Substitutions in a minibinder against a Bacillaceae biotin-requiring enzyme

The target is a biotin-requiring enzyme from Bacillaceae, or possibly one domain of it. Its binding site is formed by beta strands and adjoining loops, where hydrophobic side chains lie among polar and charged ones.

Target sequence: MSSYRTVQSEYQGKVEKVFVNRGGFVHEWEPLFSIKTAHGSVKKVEISSCGIVEKVNVRTGDIVVADMTLAILKEDQLPSGSD

Starting minibinder, 72 residues: PRRFARGEAIALIRFDDDGEIRVYLANPTLEELELSPTAQAELRAARDEYMPTDDYAGMFEAASEILERDQQ

In silico complex, binder last:
């Protein structure tokens, strides 16, 4: 029933914002993090599924390499319908 | 405590408010590295060199070199 999904950044950069906490629910296409690149662009990290945050690996101010796992989601189906 | 091994790749560097720097490997979950006082001082110097201009690649490269030396 449940499956785990990793949330990764495409870019090396500094974590500017963390929008999620362990135990929180994430809807489809909600931003989970924003990452500032060396060129000054801020990139939103989003995922196409929903679920409960199992683990958050990063905090504001951390620098991360590209493709690092920023969070792990436990994908659960919501009860029928949206909240 | 876990020491850095040659050939491992640093994935995350954390800059704590008290000035302490923490370094992590990526492997589905983070693994924090034990740092000597010398490595900590060198990392602070690297922070001061690279972070003001957002040179994240330089910071990661410097951290890797520092930790490779620290493992003896």
């Amino acid at each position: 029933m449940s499956s785990y999904r990793t949330v990764q950044s495409e870019y090396q950069g500094k974590v500017e914002k963390v929008f999620v906490n362990r135990g929180g629910f994430v809807h489809e296409w909600e931003p989970l993090f924003s990452i500032k690149t060396a060129h000054g662009s801020v990139k939103k990290v989003e995922i196409s599924s929903c679920g409960i945050v199992e683990k958050v690996n990063v905090r504001t101010g951390d620098i991360v390499v590209a493709d690092m796992t920023l969070a792990i989601l436990k994908e659960d189906q919501l009860p029928s319908g949206s909240d | 405590p876990r020491r850095f091994a040659r050939g491992e790749a640093i994935a995350l560097i954390r800059f704590d408010d008290d000035g302490e720097i923490r370094v992590y490997l990526a492997n589905p979950t983070l693994e924090e590295l034990e740092l000597s006082p010398t490595a900590q001082a060198e990392l602070r110097a690297a922070r001061d060199e690279y972070m003001p201009t957002d040179d994240y690649a330089g910071m990661f490269e410097a951290a890797s070199e520092i930790l490779e030396r620290d493992q003896q």

Initially, the binder's first strand pairs with the target backbone at Ile63 and Val65. Two binder helices also cover target Ile63, and binder Arg14 and Asp54 form salt bridges with target Asp62 and Lys36, respectively. All structures and outcomes here come from computation, not from laboratory measurement. Each design makes a substitution in the binder and is compared with the baseline, the best design up to that point.

In the second helix, p.Tyr56Phe is predicted to leave the binder about as potent as the baseline. Both rings lie against target Gln12, Gly13, Lys14, Thr37, Ala38 and Ile63, which suggests that the aromatic surface does the work and the hydroxyl adds little. Tyr56 is retained.

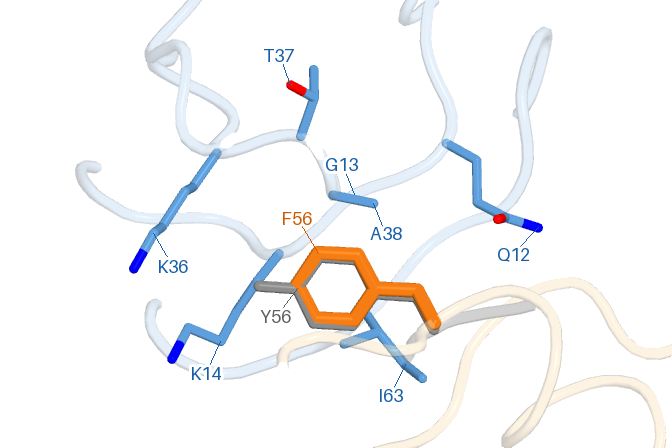
The p.Tyr56Phe site, with the old side chain in gray, the new one in orange and target residues, including Gln12, Lys14 and Ile63, in blue. Each close-up shows one of several predicted models, with close polar atoms joined by dashes; the discussion ignores those that don't recur across predictions.

For p.Arg14Thr, in the first strand, computed binding shows no clear shift. Arginine forms a salt bridge with target Asp62 and a hydrogen bond to the backbone of target Asn57, but also lies against the like-charged target Arg59. Threonine keeps only a contact with Asp62. Binder Asp16 gains a salt bridge to Arg59, while binder Leu12 loses target Val64. The new ion pair and reduced repulsion may offset the losses. Arg14 stays.

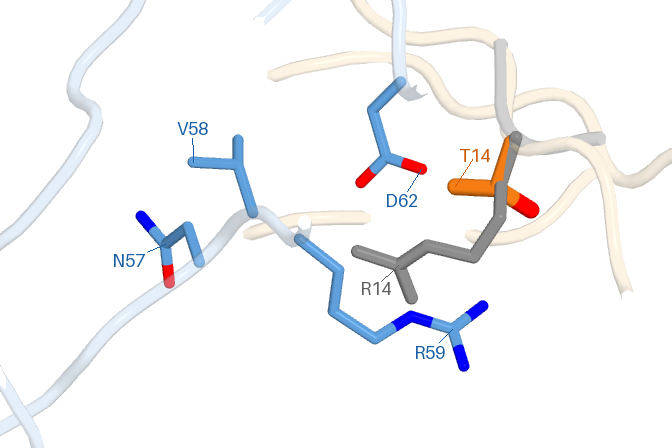
The p.Arg14Thr site with target Asn57, Val58, Arg59 and Asp62.

The binder bearing the loop substitution p.Pro28Arg is expected to hold the target about as well as the baseline. Proline only grazes target Asn57, Thr69 and Ile72, and arginine finds no lasting partner, so little appears to be lost or gained. Pro28 is kept.

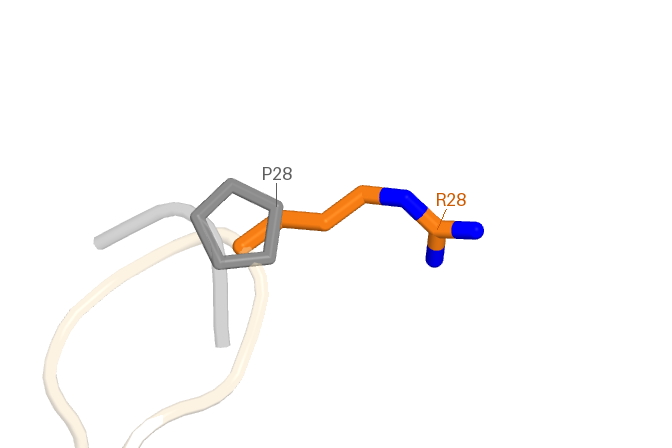
The p.Pro28Arg site, with no target residue near enough to be drawn.

In the first strand, p.Phe15Pro lowers predicted potency and is not adopted. Phenylalanine rests against target Ile63, whereas proline only skims it and target Gly61. Binder Tyr56 also loses target Gln12, although binder Asn27 gains a hydrogen bond to target Thr69. The cost probably reflects reduced hydrophobic cover and the poor fit of proline, which lacks an amide hydrogen, to a strand.

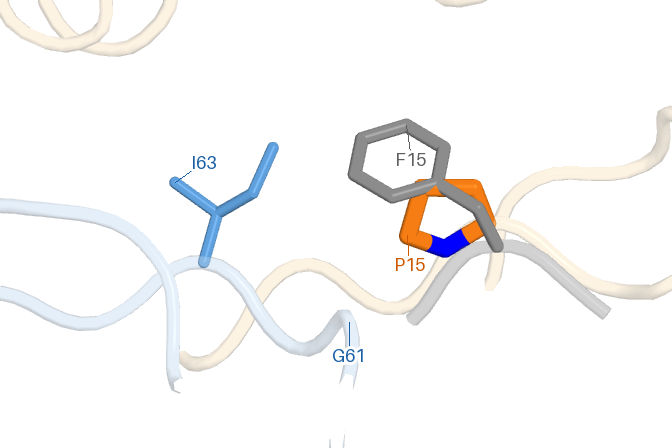
The p.Phe15Pro site with target Gly61 and Ile63.

For p.Arg14Tyr, predicted binding moves sharply downward. The complex can no longer be modelled with confidence, so nothing reliable can be said about what replaces the arginine's contacts with target Asn57, Arg59 and Asp62. A bulky, rigid ring may be hard to accommodate on this polar patch. The baseline is unchanged.

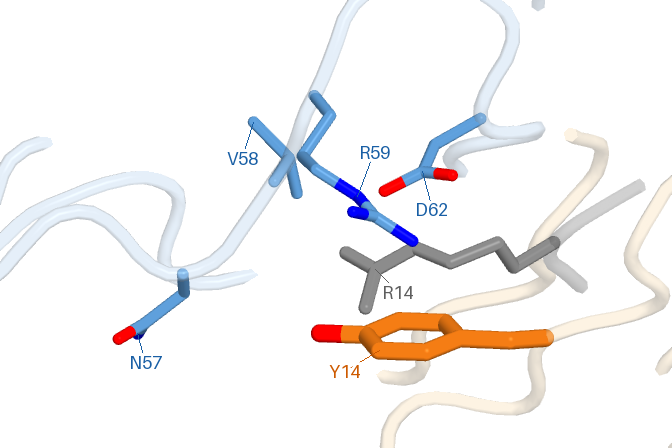
The p.Arg14Tyr site with target Asn57, Val58, Arg59 and Asp62.

The binder bearing p.Thr29Glu, in a loop, is predicted to hold the target better, and this design becomes the baseline. Both threonine and glutamate make only marginal contact with target Lys55, so direct contacts do not explain the gain. Longer-range attraction between the new carboxylate and the lysine is one possibility.

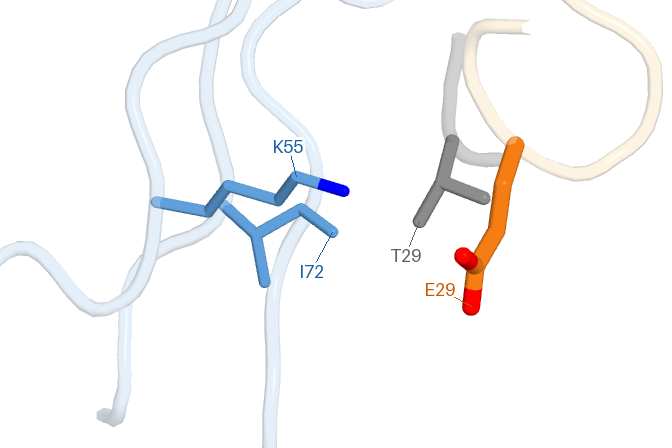
The p.Thr29Glu site with target Lys55 and Ile72.

In the first helix, p.Met51Val is expected to make the binder less potent than the new baseline. Methionine reaches target Ile63, but the shorter valine makes no persistent contact, and binder Ile13 and Met59 lose Ile63 as well. Binder Asp16 gains a salt bridge with target Arg59, and binder Asp54 meets target Ala38, but these apparently do not make up for the lost hydrophobic packing. Met51 stays.

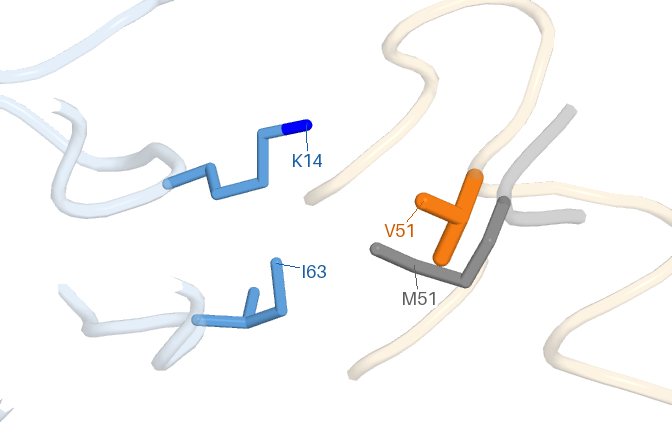
The p.Met51Val site with target Lys14 and Ile63.

For p.Glu29Asp, computed binding stays about level. Aspartate forms a salt bridge with target Lys55, which glutamate only brushes. Since the closer pairing brings no clear advantage, negative charge in this loop may matter more than its exact placement. Glu29 is carried forward.

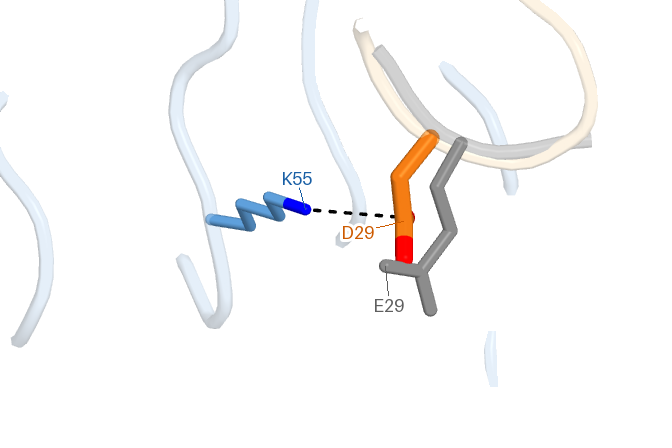
The p.Glu29Asp site with target Lys55.

The binder bearing p.Ile10Asp, in the loop just before the first strand, is predicted to bind far more weakly than the baseline. Isoleucine only skims target Val65, whereas aspartate contacts target Met68 and hydrogen bonds to the side chain and backbone of target Thr69. Meanwhile, binder Ala11 loses Met68 and binder Leu12 loses target Val64. A charge beside this hydrophobic patch may be costly to desolvate and may pull the strand out of position. Ile10 is retained.

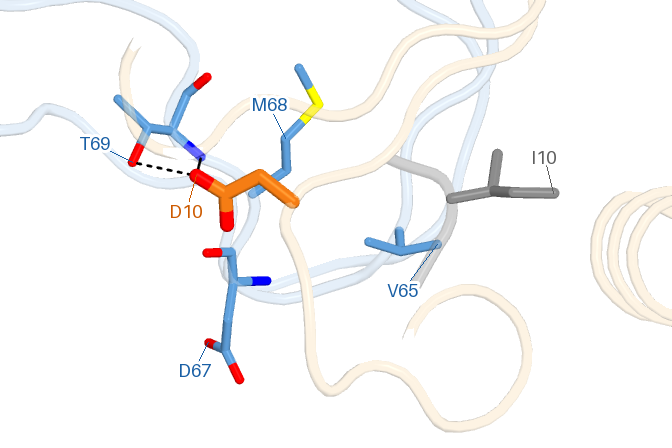
The p.Ile10Asp site, with the old binder overlaid on the new pose, beside target Val65, Asp67, Met68 and Thr69.

At the start of the first strand, p.Ala11Phe reduces modelled potency and is not kept. Alanine makes a backbone hydrogen bond with target Val65 and sits against target Met68. Phenylalanine loses that bond and makes only glancing contacts. Binder Ile10 and Pro28 gain interactions, but binder Leu12, Tyr56 and Met59 lose target Val64, Gln12 and Ile63, respectively. The ring probably holds the two backbones apart.

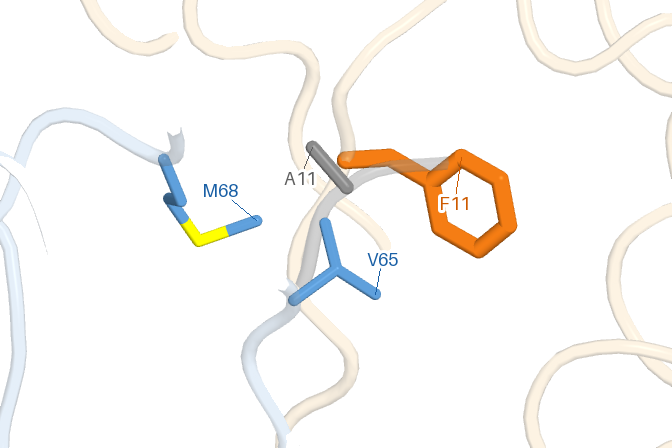
The p.Ala11Phe site with target Val65 and Met68.

For p.Arg14His, the direction of predicted binding is downward. Histidine contacts and hydrogen bonds to target Arg59 and Asp62, but gives up the salt bridge and the bond to the backbone of target Asn57. Threonine lacks those too and is tolerated, so their loss alone is an incomplete explanation. Together with tyrosine, histidine suggests that rings suit this position poorly. Arg14 remains.

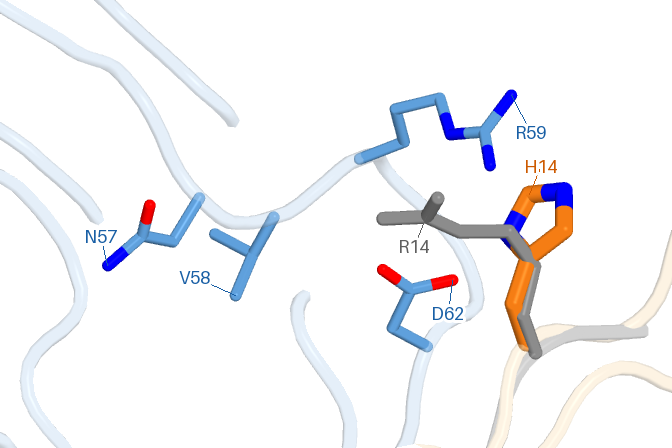
The p.Arg14His site with target Asn57, Val58, Arg59 and Asp62.

The binder bearing p.Phe60Val, in the second helix, is expected to hold the target less well than the baseline. Phenylalanine spans target Gln12, Ile63, Val64 and Val65, a surface that valine scarcely reaches. Binder Tyr56 and Met59 also lose Gln12 and Ile63, respectively, although binder Leu30 picks up target Met68. The large ring seems to seat the helix on this mostly hydrophobic patch, and it is retained.

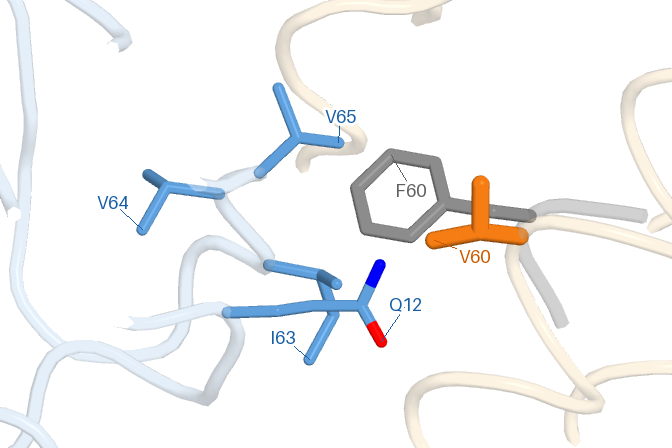
The p.Phe60Val site with target Gln12, Ile63, Val64 and Val65.

In the loop preceding the first strand, p.Glu8Asp leaves predicted potency about equal to the baseline. Neither acidic side chain engages the target consistently, and the charge is conserved. A contact between binder Leu30 and target Met68 appears without evident benefit. Glu8 stays.

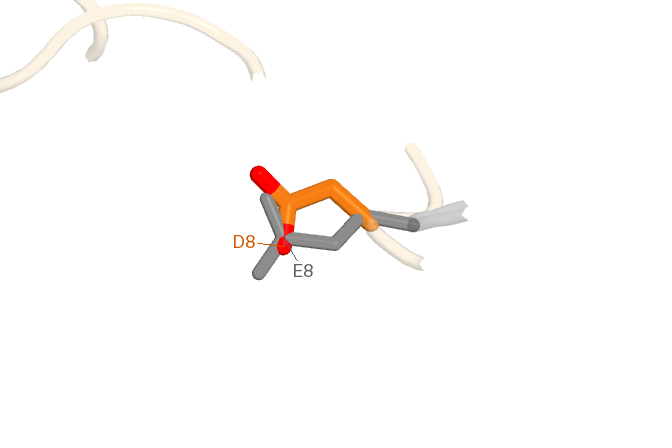
The p.Glu8Asp site, with no target residue near enough to be drawn.

For p.Met51Ile, computed binding moves in neither direction to any clear degree. Isoleucine preserves the contact with target Ile63, although binder Ile13 and Met59 lose theirs, as they do with valine. The comparison suggests that what matters is whether residue 51 itself reaches Ile63. The baseline keeps methionine.

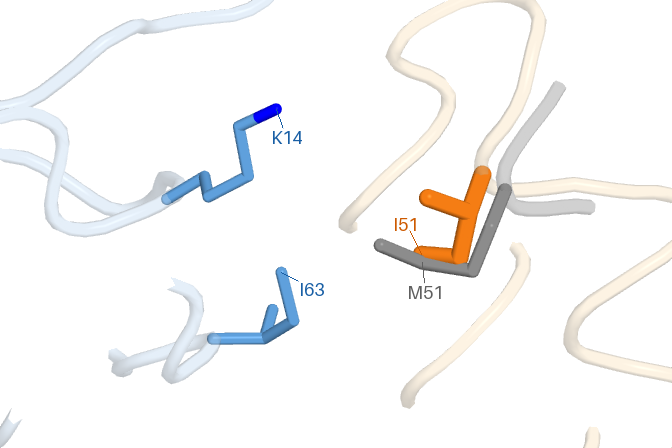
The p.Met51Ile site with target Lys14 and Ile63.

The binder bearing p.Ala11Gly is predicted to bind more tightly and becomes the baseline, with Glu29 still in place. Glycine gives up the contact with target Met68 but keeps the backbone hydrogen bond with target Val65. Binder Leu12 now reaches target Val58, while binder Pro28 rests against target Thr69 and bonds through its backbone to target Asn57. Removing the methyl group may let the strand and loop settle closer, consistent with the penalty for phenylalanine here.

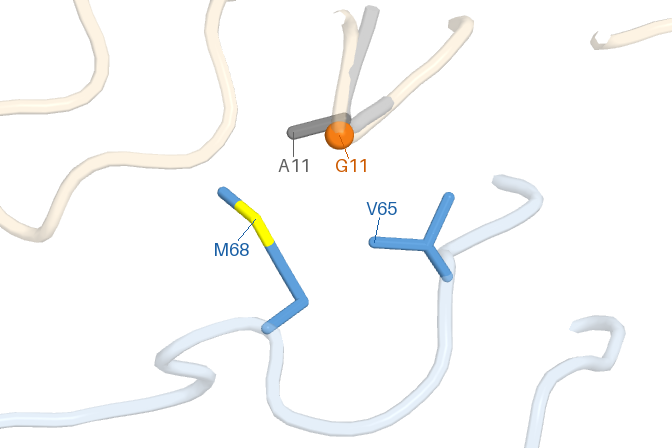
The p.Ala11Gly site with target Val65 and Met68.

In the adjacent loop position, p.Ile10Thr makes the modelled binder far less potent than this baseline. Threonine lies against target Val65 and Met68, engaging them more than isoleucine does, and binder Ala26 also meets Met68. However, binder Leu12 loses target Val58, binder Pro28 loses target Thr69, and binder Glu29 loses a backbone hydrogen bond to target Lys55. The local gains seem to come at the expense of the wider fit, and the substitution is dropped.

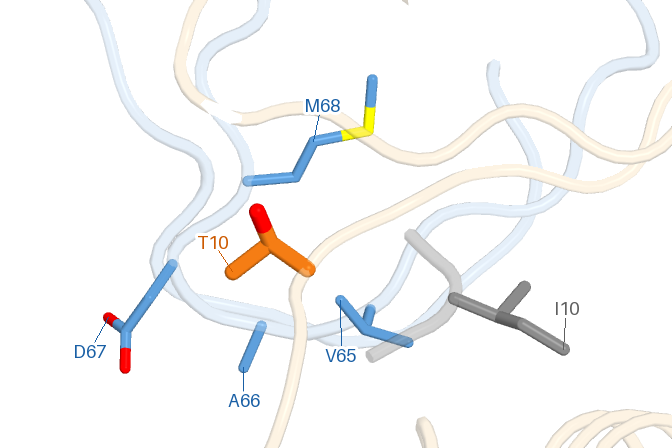
The p.Ile10Thr site, with the old binder overlaid on the new pose, beside target Val65, Ala66, Asp67 and Met68.

For p.Ile10Lys, predicted binding moves downward. Lysine contacts target Val65 and Asp67 without forming a salt bridge, and binder Ala26 again meets target Met68. Binder Leu12 and Glu29 again lose their links to target Val58 and Lys55. Acidic, neutral polar and basic replacements all fare worse, so the hydrophobic isoleucine may help shape the binder's own loop despite its slight contact with the target. Ile10 stays.

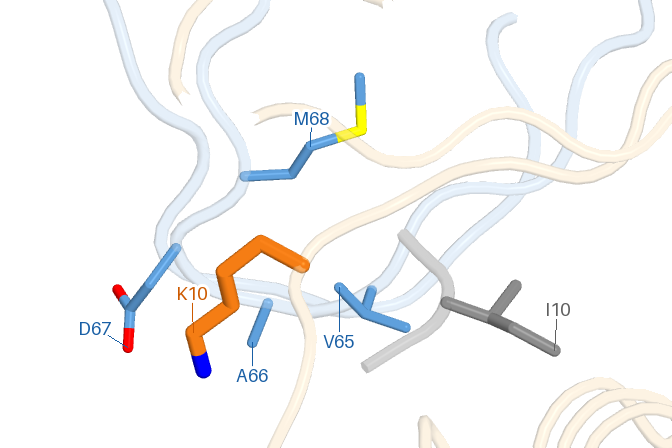
The p.Ile10Lys site, with the old binder overlaid on the new pose, beside target Val65, Ala66, Asp67 and Met68.

The binder bearing p.Ala57Thr, in the second helix, is expected to hold the target about as well as the baseline. Alanine hydrogen bonds to target Gln12 through its backbone, and threonine also bonds to Gln12, apparently an even exchange. Ala57 is kept.

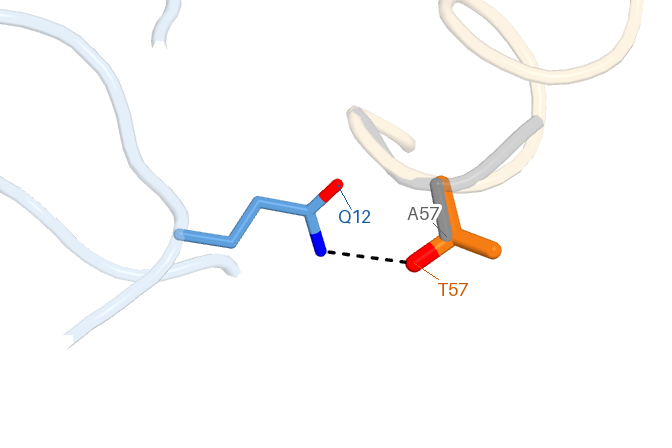
The p.Ala57Thr site with target Gln12.

In the same helix, p.Phe60Tyr lowers predicted potency and is not adopted. Tyrosine keeps the ring's contacts with target Gln12, Ile63, Val64 and Val65 and adds hydrogen bonds to the backbone of Ile63 and Val64. Yet binder Gly11 and Pro28 lose their backbone bonds to target Val65 and Asn57, and binder Leu12 loses Val64. The hydroxyl may compete for the stretch of target backbone with which the binder's strand pairs.

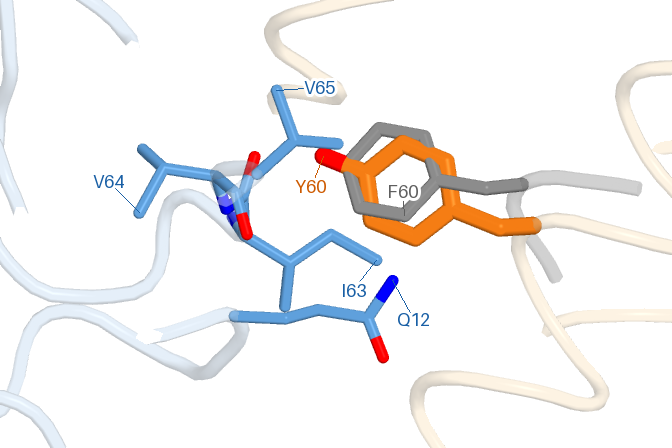
The p.Phe60Tyr site with target Gln12, Ile63, Val64 and Val65.

The best design overall is p.Thr29Glu + p.Ala11Gly. It is predicted to bind far better than the starting minibinder, and its interface is modelled with confidence.

Final sequence: PRRFARGEAIGLIRFDDDGEIRVYLANPELEELELSPTAQAELRAARDEYMPTDDYAGMFEAASEILERDQQ

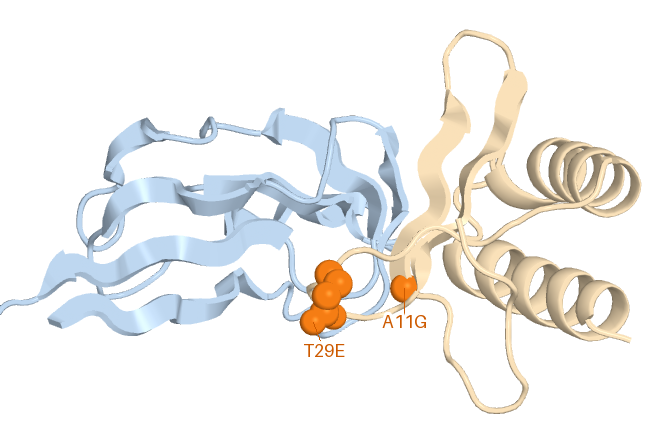
The whole final complex, with the target in pale blue, the binder in pale orange and p.Thr29Glu + p.Ala11Gly marked by orange spheres.

Against this target, the predictions favor a closely paired strand flanked by hydrophobic packing. Binder positions 11 and 13 supply the backbone bonds to target Val65 and Ile63, with glycine preferred at 11 and Leu12 lying against target Val58, Val64 and Met68. Around target Ile63, the favored binder residues are phenylalanine at 15 and 60, an aromatic ring at 56, and methionine or isoleucine at 51, with Ile13 and Met59 completing the cover. At the polar margins, the predictions favor an acidic residue at binder position 29, near target Lys55, and accept arginine or threonine at 14.

The changes to avoid in the binder, on the same computed evidence, are polar or charged replacements for Ile10, bulk at 11, rings at 14, proline at 15, the short valine at 51 or 60, and a hydroxyl on the ring at 60. Added local contacts bring no predicted benefit when they disturb the fit of the strand against the target.